The starting design is a 121-residue nanobody directed at a Clp R domain-containing protein from Streptomyces. The structures and binding effects described here all come from computation, and none has been measured.

Target sequence: MRELEPQAVRLLNLAQEVCRVRHGRVVAPQDLVFAYVVRQLTPPDESPGYAAQDSASPEHVLLGPEIHAVLTLETDEPVVLGELVDLAAAHCKELIGYLGIE

Starting nanobody: QVQLVESGGGLVQPGGSLRLSCAASGITGKVLRSGWYRQAPGKQRELVARSGAFSGPEYADSVKGRFTISRDNDKSTVYLQMNSLKPEDTAVYYCNIRYLDPDGSPLYSSWGQGTQVTVSS

Predicted starting complex, target first:
């Protein structure tokens, strides 16, 4: 398992919450897309405040195969935010275009 | 099978410029990320520049403002424009491309064989 840089951890945690809100059990690339949108709407200084509020959702979700492939790629480089965003964009090109994300 | 071939290396004086190319063949899925890495003798390989299909480019601090990564999707080629070269840029430069299977999973990573860049007066 690769290490994740802090911004990648935050995006993935937010994607897990997105998955829970839609009543999913498996985090998919579209959850990363919506997590990225939510992140962009949140002021940088205050994103950790929501993490510190702690999730009221006790349920665990599984990471889907697309995300797992990134986490298990044979490399010593940590996972950065951009890598998760590129993964999401590659799998969700139509959704990215529909939402107007650059 | 996937092959990456780097070219454009050579000997150059300090302050000079080189343009590295990485020609990719055999990739059938979407390219996720491309990067240039370098390794000097006795040192560990380090990231020089990377760019994603959606995310913008990132550069090592030592090359910011001097190097530019770019891509030509029509030719499946990744470039590294290196300006204002310094002796400490001397290294073998490697191309790395991460790409998806045509079915969208799994993810693959391929490396080229490297091209030597030597900056010496």
């Amino acid at each position: 398992m690769r290490e994740l840089e802090p911004q990648a951890v935050r995006l993935l945690n937010l994607a897990q919450e997105v998955c829970r809100v839609r009543h999913g059990r498996v985090v998919a690339p579209q959850d990363l897309v919506f997590a990225y949108v939510v992140r962009q709407l949140t002021p940088p200084d205050e994103s950790p405040g929501y993490a510190a509020q702690d999730s009221a959702s006790p349920e665990h979700v599984l990471l889907g195969p697309e995300i797992h492939a990134v986490l298990t790629l044979e490399t010593d480089e940590p996972v950065v935010l951009g890598e998760l965003v590129d993964l999401a964009a590659a799998h969700c090109k139509e959704l990215i275009g529909y939402l107007g994300i650059e | 099978q996937v092959q990456l071939v780097e070219s454009g290396g050579g000997l150059v004086q300090p302050g000079g410029s080189l343009r590295l190319s990485c020609a990719a063949s055999g990739i059938t899925g979407k390219v996720l990320r491309s990067g240039w890495y370098r390794q000097a003798p006795g040192k560990q390989r380090e990231l020089v520049a990377r760019s994603g299909a959606f995310s913008g480019p990132e550069y090592a601090d030592s090359v910011k403002g001097r190097f530019t990564i770019s891509r030509d999707n029509d030719k499946s080629t990744v470039y590294l424009q290196m300006n204002s070269l310094k002796p400490e840029d001397t290294a073998v430069y490697y191309c790395n491309i991460r790409y998806l299977d045509p079915d969208g999973s799994p993810l693959y990573s391929s490396w080229g064989q490297g091209t030597q860049v030597t900056v010496s007066s």

Numbering runs sequentially along each chain and follows no antibody scheme. The nanobody's CDR1 and CDR2 lie along a target helix spanning G82 to H91, where binder R33, F54 and S55 meet D86. Binder Y37, R50 and R98 gather around E77 in a target loop, while CDR3 reaches target V70, L73 and H91. Each step mutates the current lead, initially this design, and is compared with it.

Step 1 combines L32→R in CDR1 with S55→T in CDR2, and computed binding goes down sharply. L32 originally rests against target D86 and L87, and S55 hydrogen bonds to D86. The variant has no reliable pose, so the effects of the added charge and the branched side chain cannot be separated.

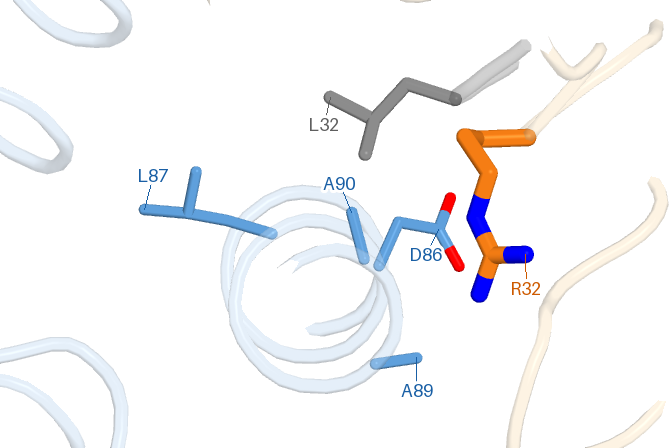
L32→R near target D86, L87, A89 and A90, with the old side chain in gray, the new one in orange and target residues in blue. The close-ups each come from a single predicted structure, whose polar contacts are dashed; the text follows the consensus of the predictions, so the two can differ.

In step 2, S109→L in CDR3 leaves computed binding essentially unchanged. Serine and leucine both lie against target L73, so extra hydrophobic bulk appears to add little. The starting design remains the lead.

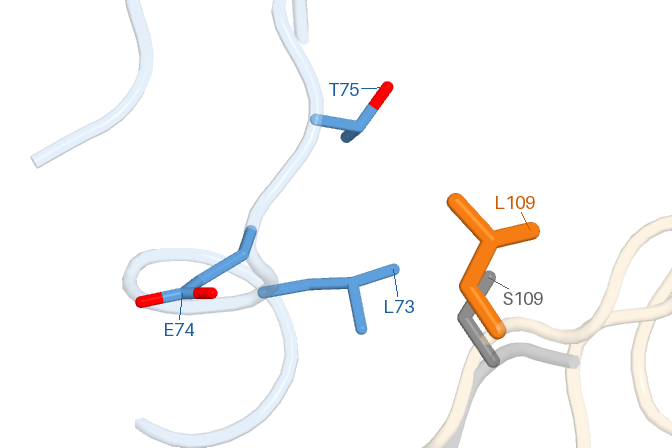
S109→L beside target L73, E74 and T75.

Step 3 pairs R33→I in CDR1 with S55→G and is predicted to weaken binding greatly. R33 had formed a salt bridge with target D86 and a hydrogen bond to the G82 backbone. Neither new side chain can hydrogen bond, which may leave D86 short of partners, but the variant's placement is too uncertain to tell.

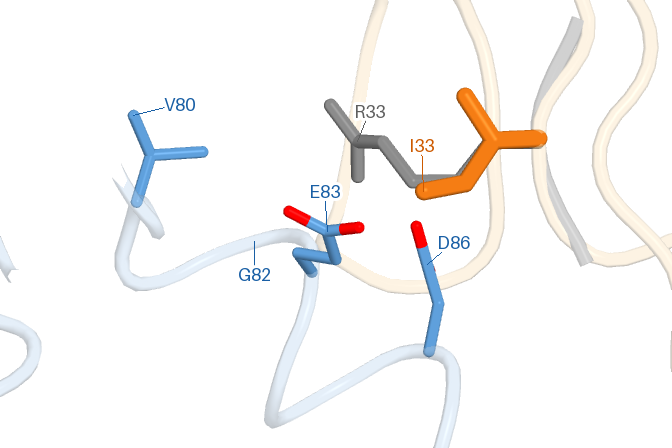
R33→I, laid onto the earlier design's pose, with target V80, G82, E83 and D86.

L100→H in CDR3, step 4, is computed to be strongly unfavorable. The leucine had leaned on target H91, and with histidine no dependable pose emerges. A polar ring may be a poor substitute for that nonpolar contact.

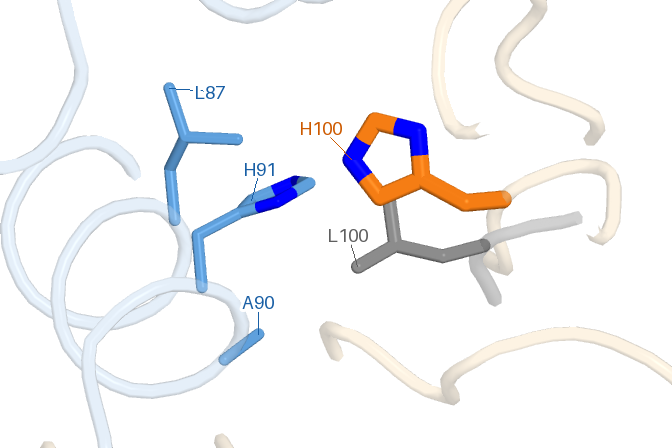
L100→H near target L87, A90 and H91.

Step 5, S109→Q, is predicted to strengthen binding. Glutamine keeps the contact with target L73 and adds a hydrogen bond to the backbone of E74. Its reach and amide tip probably supply what serine and leucine could not. This variant becomes the current lead.

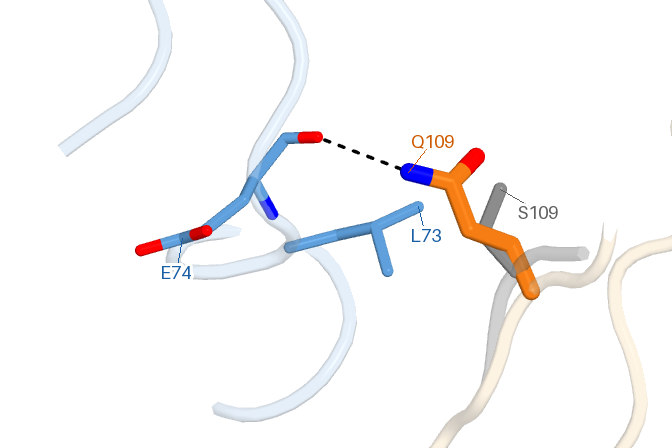
S109→Q with target L73 and E74.

With L32→E in step 6, computed binding goes down steeply. Glutamate still touches target D86 and L87 and also reaches A90, while nearby contacts are reshuffled. The likely cost is a negative charge pressed against acidic D86 and nonpolar L87.

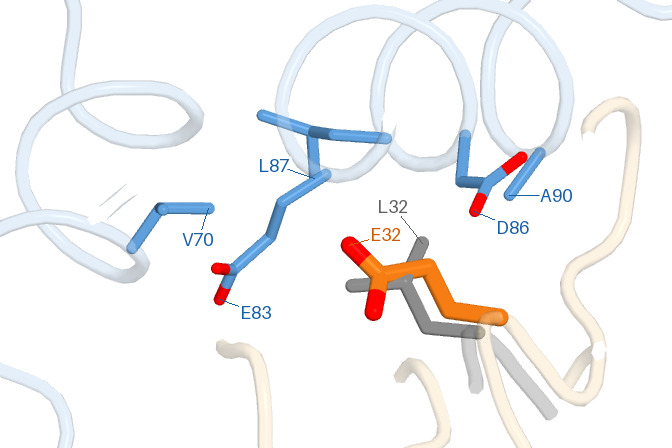
L32→E among target V70, E83, D86, L87 and A90.

Step 7, F54→L in CDR2, is expected to make little difference. Leucine gives up the ring's contacts with target I96 and I101 but keeps V85, A89, E102 and the backbone hydrogen bond to D86. The backbone of binder A53 also bonds to D86, perhaps compensating. The lead retains F54.

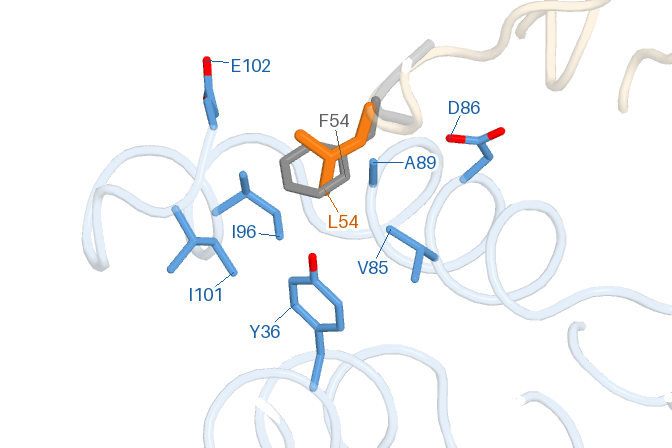
F54→L with target Y36, V85, D86, A89, I96, I101 and E102.

Step 8 introduces R33→Y and, in CDR3, G104→D, which together are expected to hurt binding. Tyrosine only grazes target E77, giving up arginine's bonds to G82 and D86. Position 104 loses its backbone hydrogen bond to target H91, and binder R50 loses its salt bridge to E77. Either mutation could be responsible.

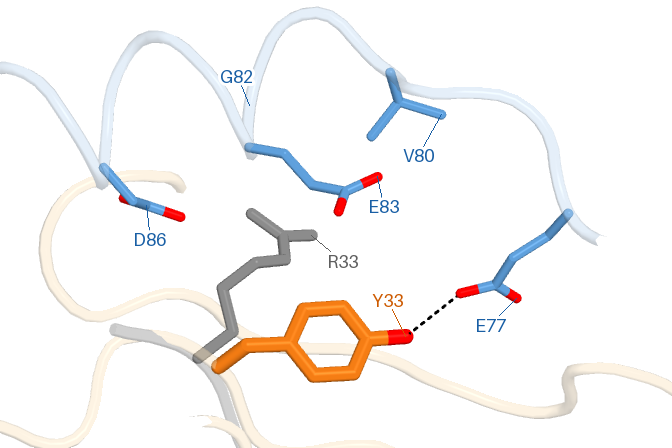
R33→Y near target E77, V80, G82, E83 and D86.

L107→R in CDR3, step 9, is predicted to weaken binding substantially. Leucine covers target A69, V70 and L73, whereas arginine just brushes L73. Binder P106 picks up A69 and V70, but Q109 loses its packing on L73. This nonpolar patch seems to suit a charged side chain poorly.

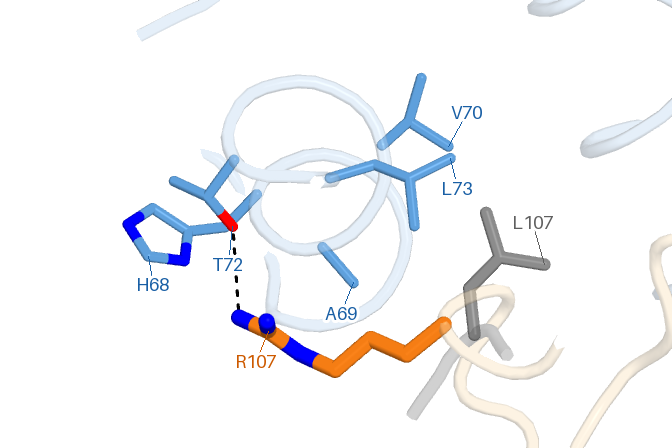
L107→R beside target H68, A69, V70, T72 and L73.

Computed binding holds about level in step 10, L32→I. Isoleucine meets target D86 and L87 just as leucine does, suggesting that nonpolar character matters more here than exact shape. The lead keeps L32.

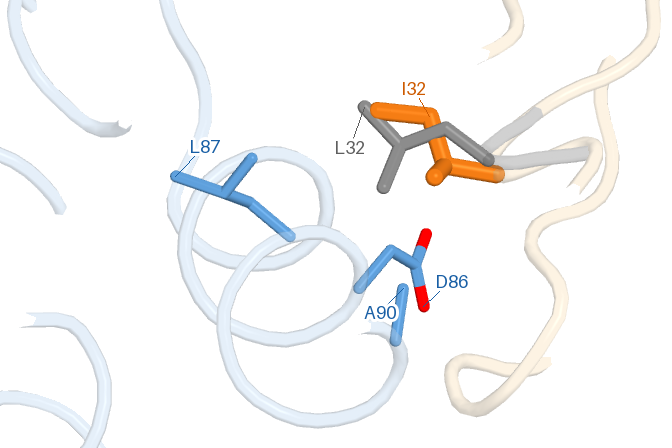
L32→I against target D86, L87 and A90.

Step 11, L107→D, is computed to be highly unfavorable. The variant cannot be placed with confidence. As with arginine, the probable cause is a charge replacing the leucine that covered target A69, V70 and L73.

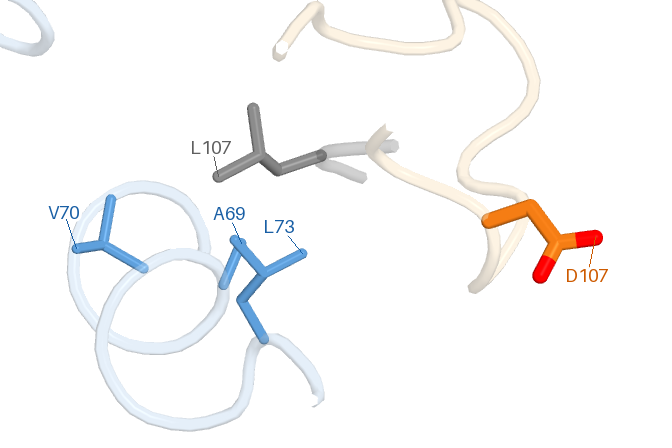
L107→D, laid onto the earlier design's pose, with target A69, V70 and L73.

In step 12, F54→A has almost no effect on computed binding. All of the ring's packing disappears, yet the backbone hydrogen bond to target D86 survives and binder A53 again adds another. The backbone may therefore matter more here than the side chain. The lead is unchanged.

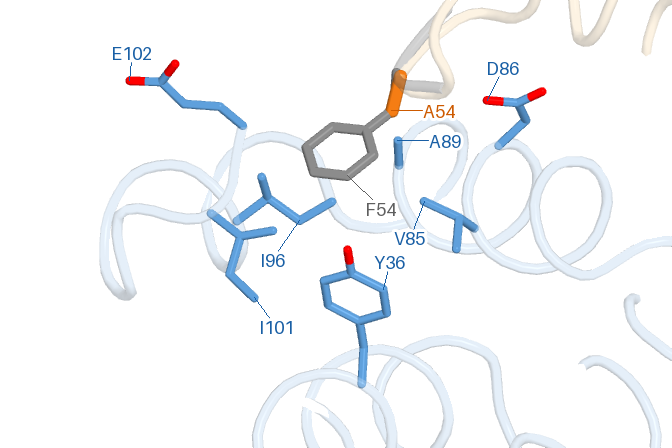
F54→A with target Y36, V85, D86, A89, I96, I101 and E102.

Step 13 makes R50→G in CDR2 and S105→G in CDR3, and computed binding goes down by a wide margin. R50's salt bridge to target E77 and contact with V80 vanish, as do S105's faint contacts with P65 and A69. Binder G104 also loses its bond to H91. Lost contacts and the flexibility of two glycines could both contribute.

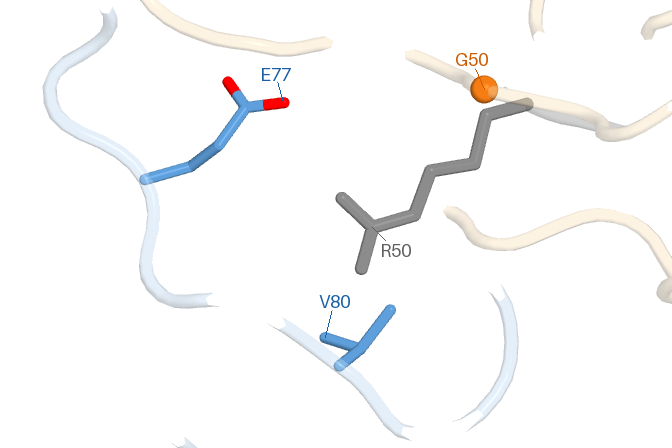
R50→G near target E77 and V80.

S105→R with Q109→P, step 14, is expected to hurt binding badly. No credible pose remains. Proline cannot reproduce glutamine's hydrogen bond to target E74, and arginine adds bulk and charge where serine skimmed P65 and A69, so the cause is unresolved.

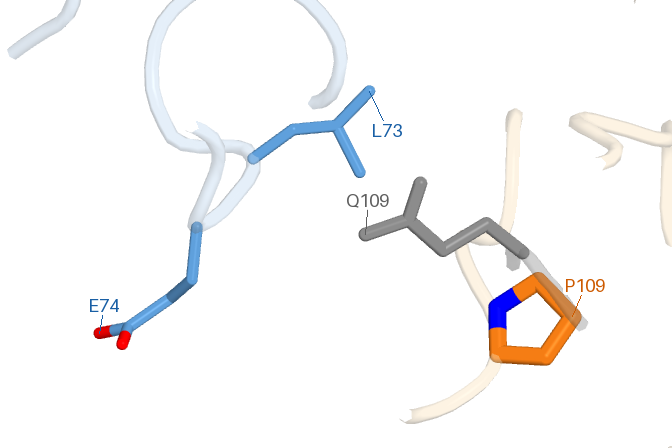
Q109→P beside target L73 and E74.

Step 15 joins F54→Y to L100→S and is predicted to weaken binding. Tyrosine keeps most of the ring's contacts, trades target I96 for Y36, and gains a hydrogen bond to the E102 backbone. Serine loses the contact with target H91. The earlier single mutations make position 100 the likelier cause, although neither change is tested alone.

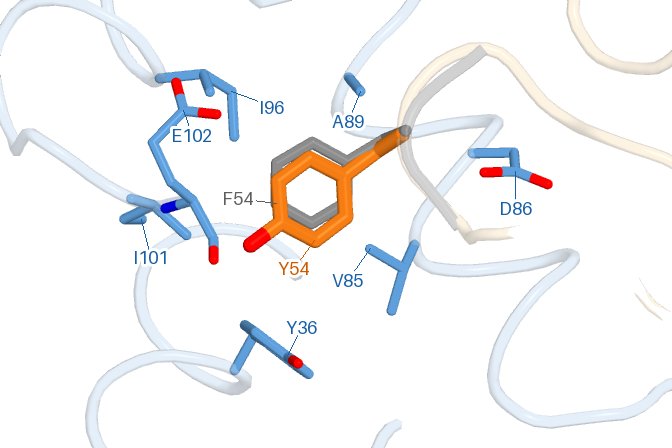
F54→Y with target Y36, V85, D86, A89, I96, I101 and E102.

For R98→L in CDR3, step 16, computed binding goes down markedly. Leucine still touches target L73 but cannot form the salt bridges to E77 and E83, and binder L107 and Q109 slip off L73. Those bridges evidently outweigh any repulsion between R98 and the target's nearby R2.

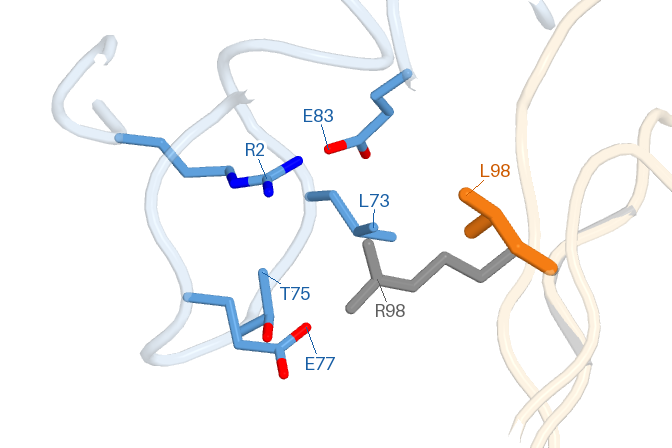
R98→L among target R2, L73, T75, E77 and E83.

Step 17 combines L32→V with E58→V in CDR2, and the pair is computed to be roughly neutral. V32 preserves the contacts with target D86 and L87, while position 58 loses only a marginal touch on V80. Binder K30 and R33 lose hydrogen bonds and R50 its salt bridge, so the contacts do not fully explain the result. Neither mutation is kept.

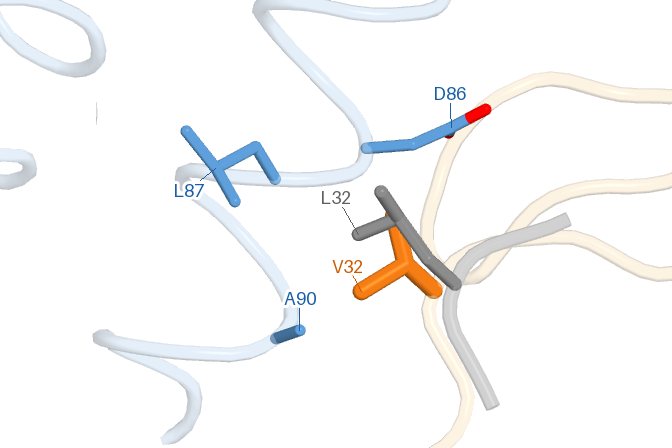
L32→V against target D86, L87 and A90.

P106→T in CDR3, step 18, is expected to help binding. Proline has no consistent target contact, and threonine only grazes A69, which hardly accounts for the gain. Removing proline's backbone constraint may let the loop settle better. The mutation joins Q109 in the current lead.

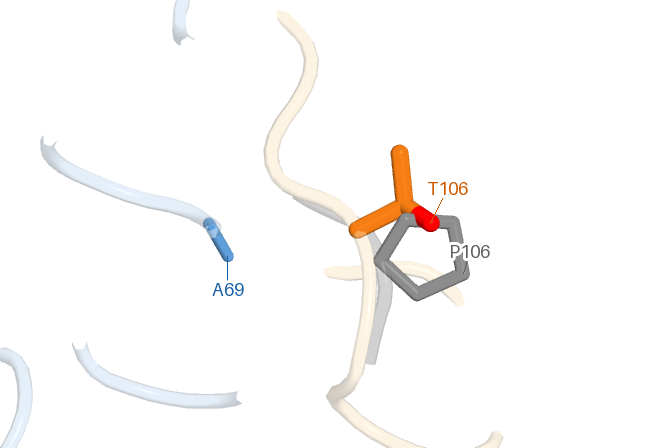
P106→T near target A69.

Step 19 brings in A53→L in CDR2 and S105→T, and computed binding goes up. Where alanine scarcely met target D86, L53 bonds to it through the backbone and packs against A89 and A90. T105 turns a glancing contact with target P65 into firmer packing. Both plausibly add nonpolar contact, though their shares are unknown, and both are kept.

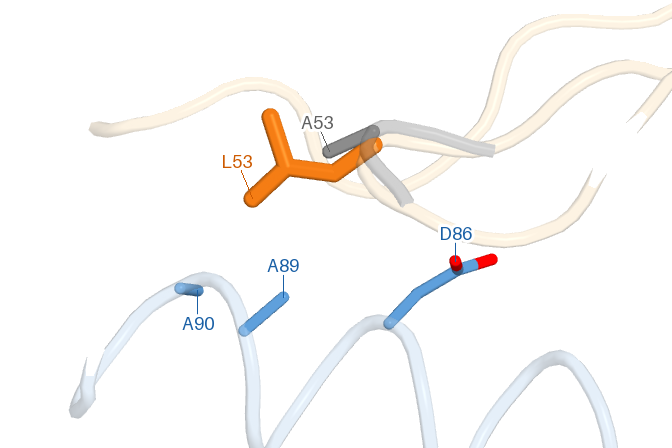
A53→L with target D86, A89 and A90.

The best design overall carries A53→L, S105→T, P106→T and S109→Q. It has a confidently modelled interface and is predicted to bind far more strongly than the starting nanobody.

Final nanobody: QVQLVESGGGLVQPGGSLRLSCAASGITGKVLRSGWYRQAPGKQRELVARSGLFSGPEYADSVKGRFTISRDNDKSTVYLQMNSLKPEDTAVYYCNIRYLDPDGTTLYQSWGQGTQVTVSS

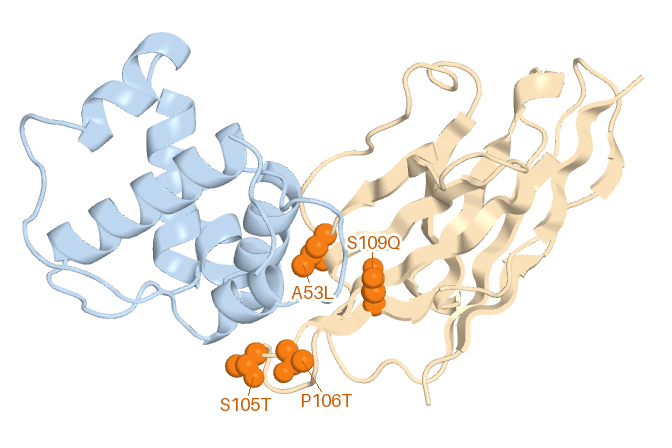
The final complex, with the target in pale blue, the binder in pale orange and the side chains that differ from the start as orange spheres.

For this target, the predictions favor a binder that pairs positive charge with the acidic residues and covers the adjoining nonpolar surfaces. The clearest requirements are binder R98, bridging target E77 and E83, and a nonpolar side chain such as leucine at 107, over target A69, V70 and L73. Binder position 32 accepts leucine, isoleucine or valine against target L87. Position 100 is best left as leucine, which meets target H91 at the start and L87 in the final design. Binder R33 and S55 at target D86 are worth preserving, as are G104 and perhaps R50, although these were changed only in pairs.

The predictions also favor glutamine at binder position 109 to reach the target's E74 backbone, threonine at 106, and L53 together with T105. Binder position 54 tolerates smaller side chains, with its backbone bond to target D86 intact. The changes to avoid are a charge of either sign at binder position 107, an acid at 32, a polar residue at 100, and loss of the arginine at 98.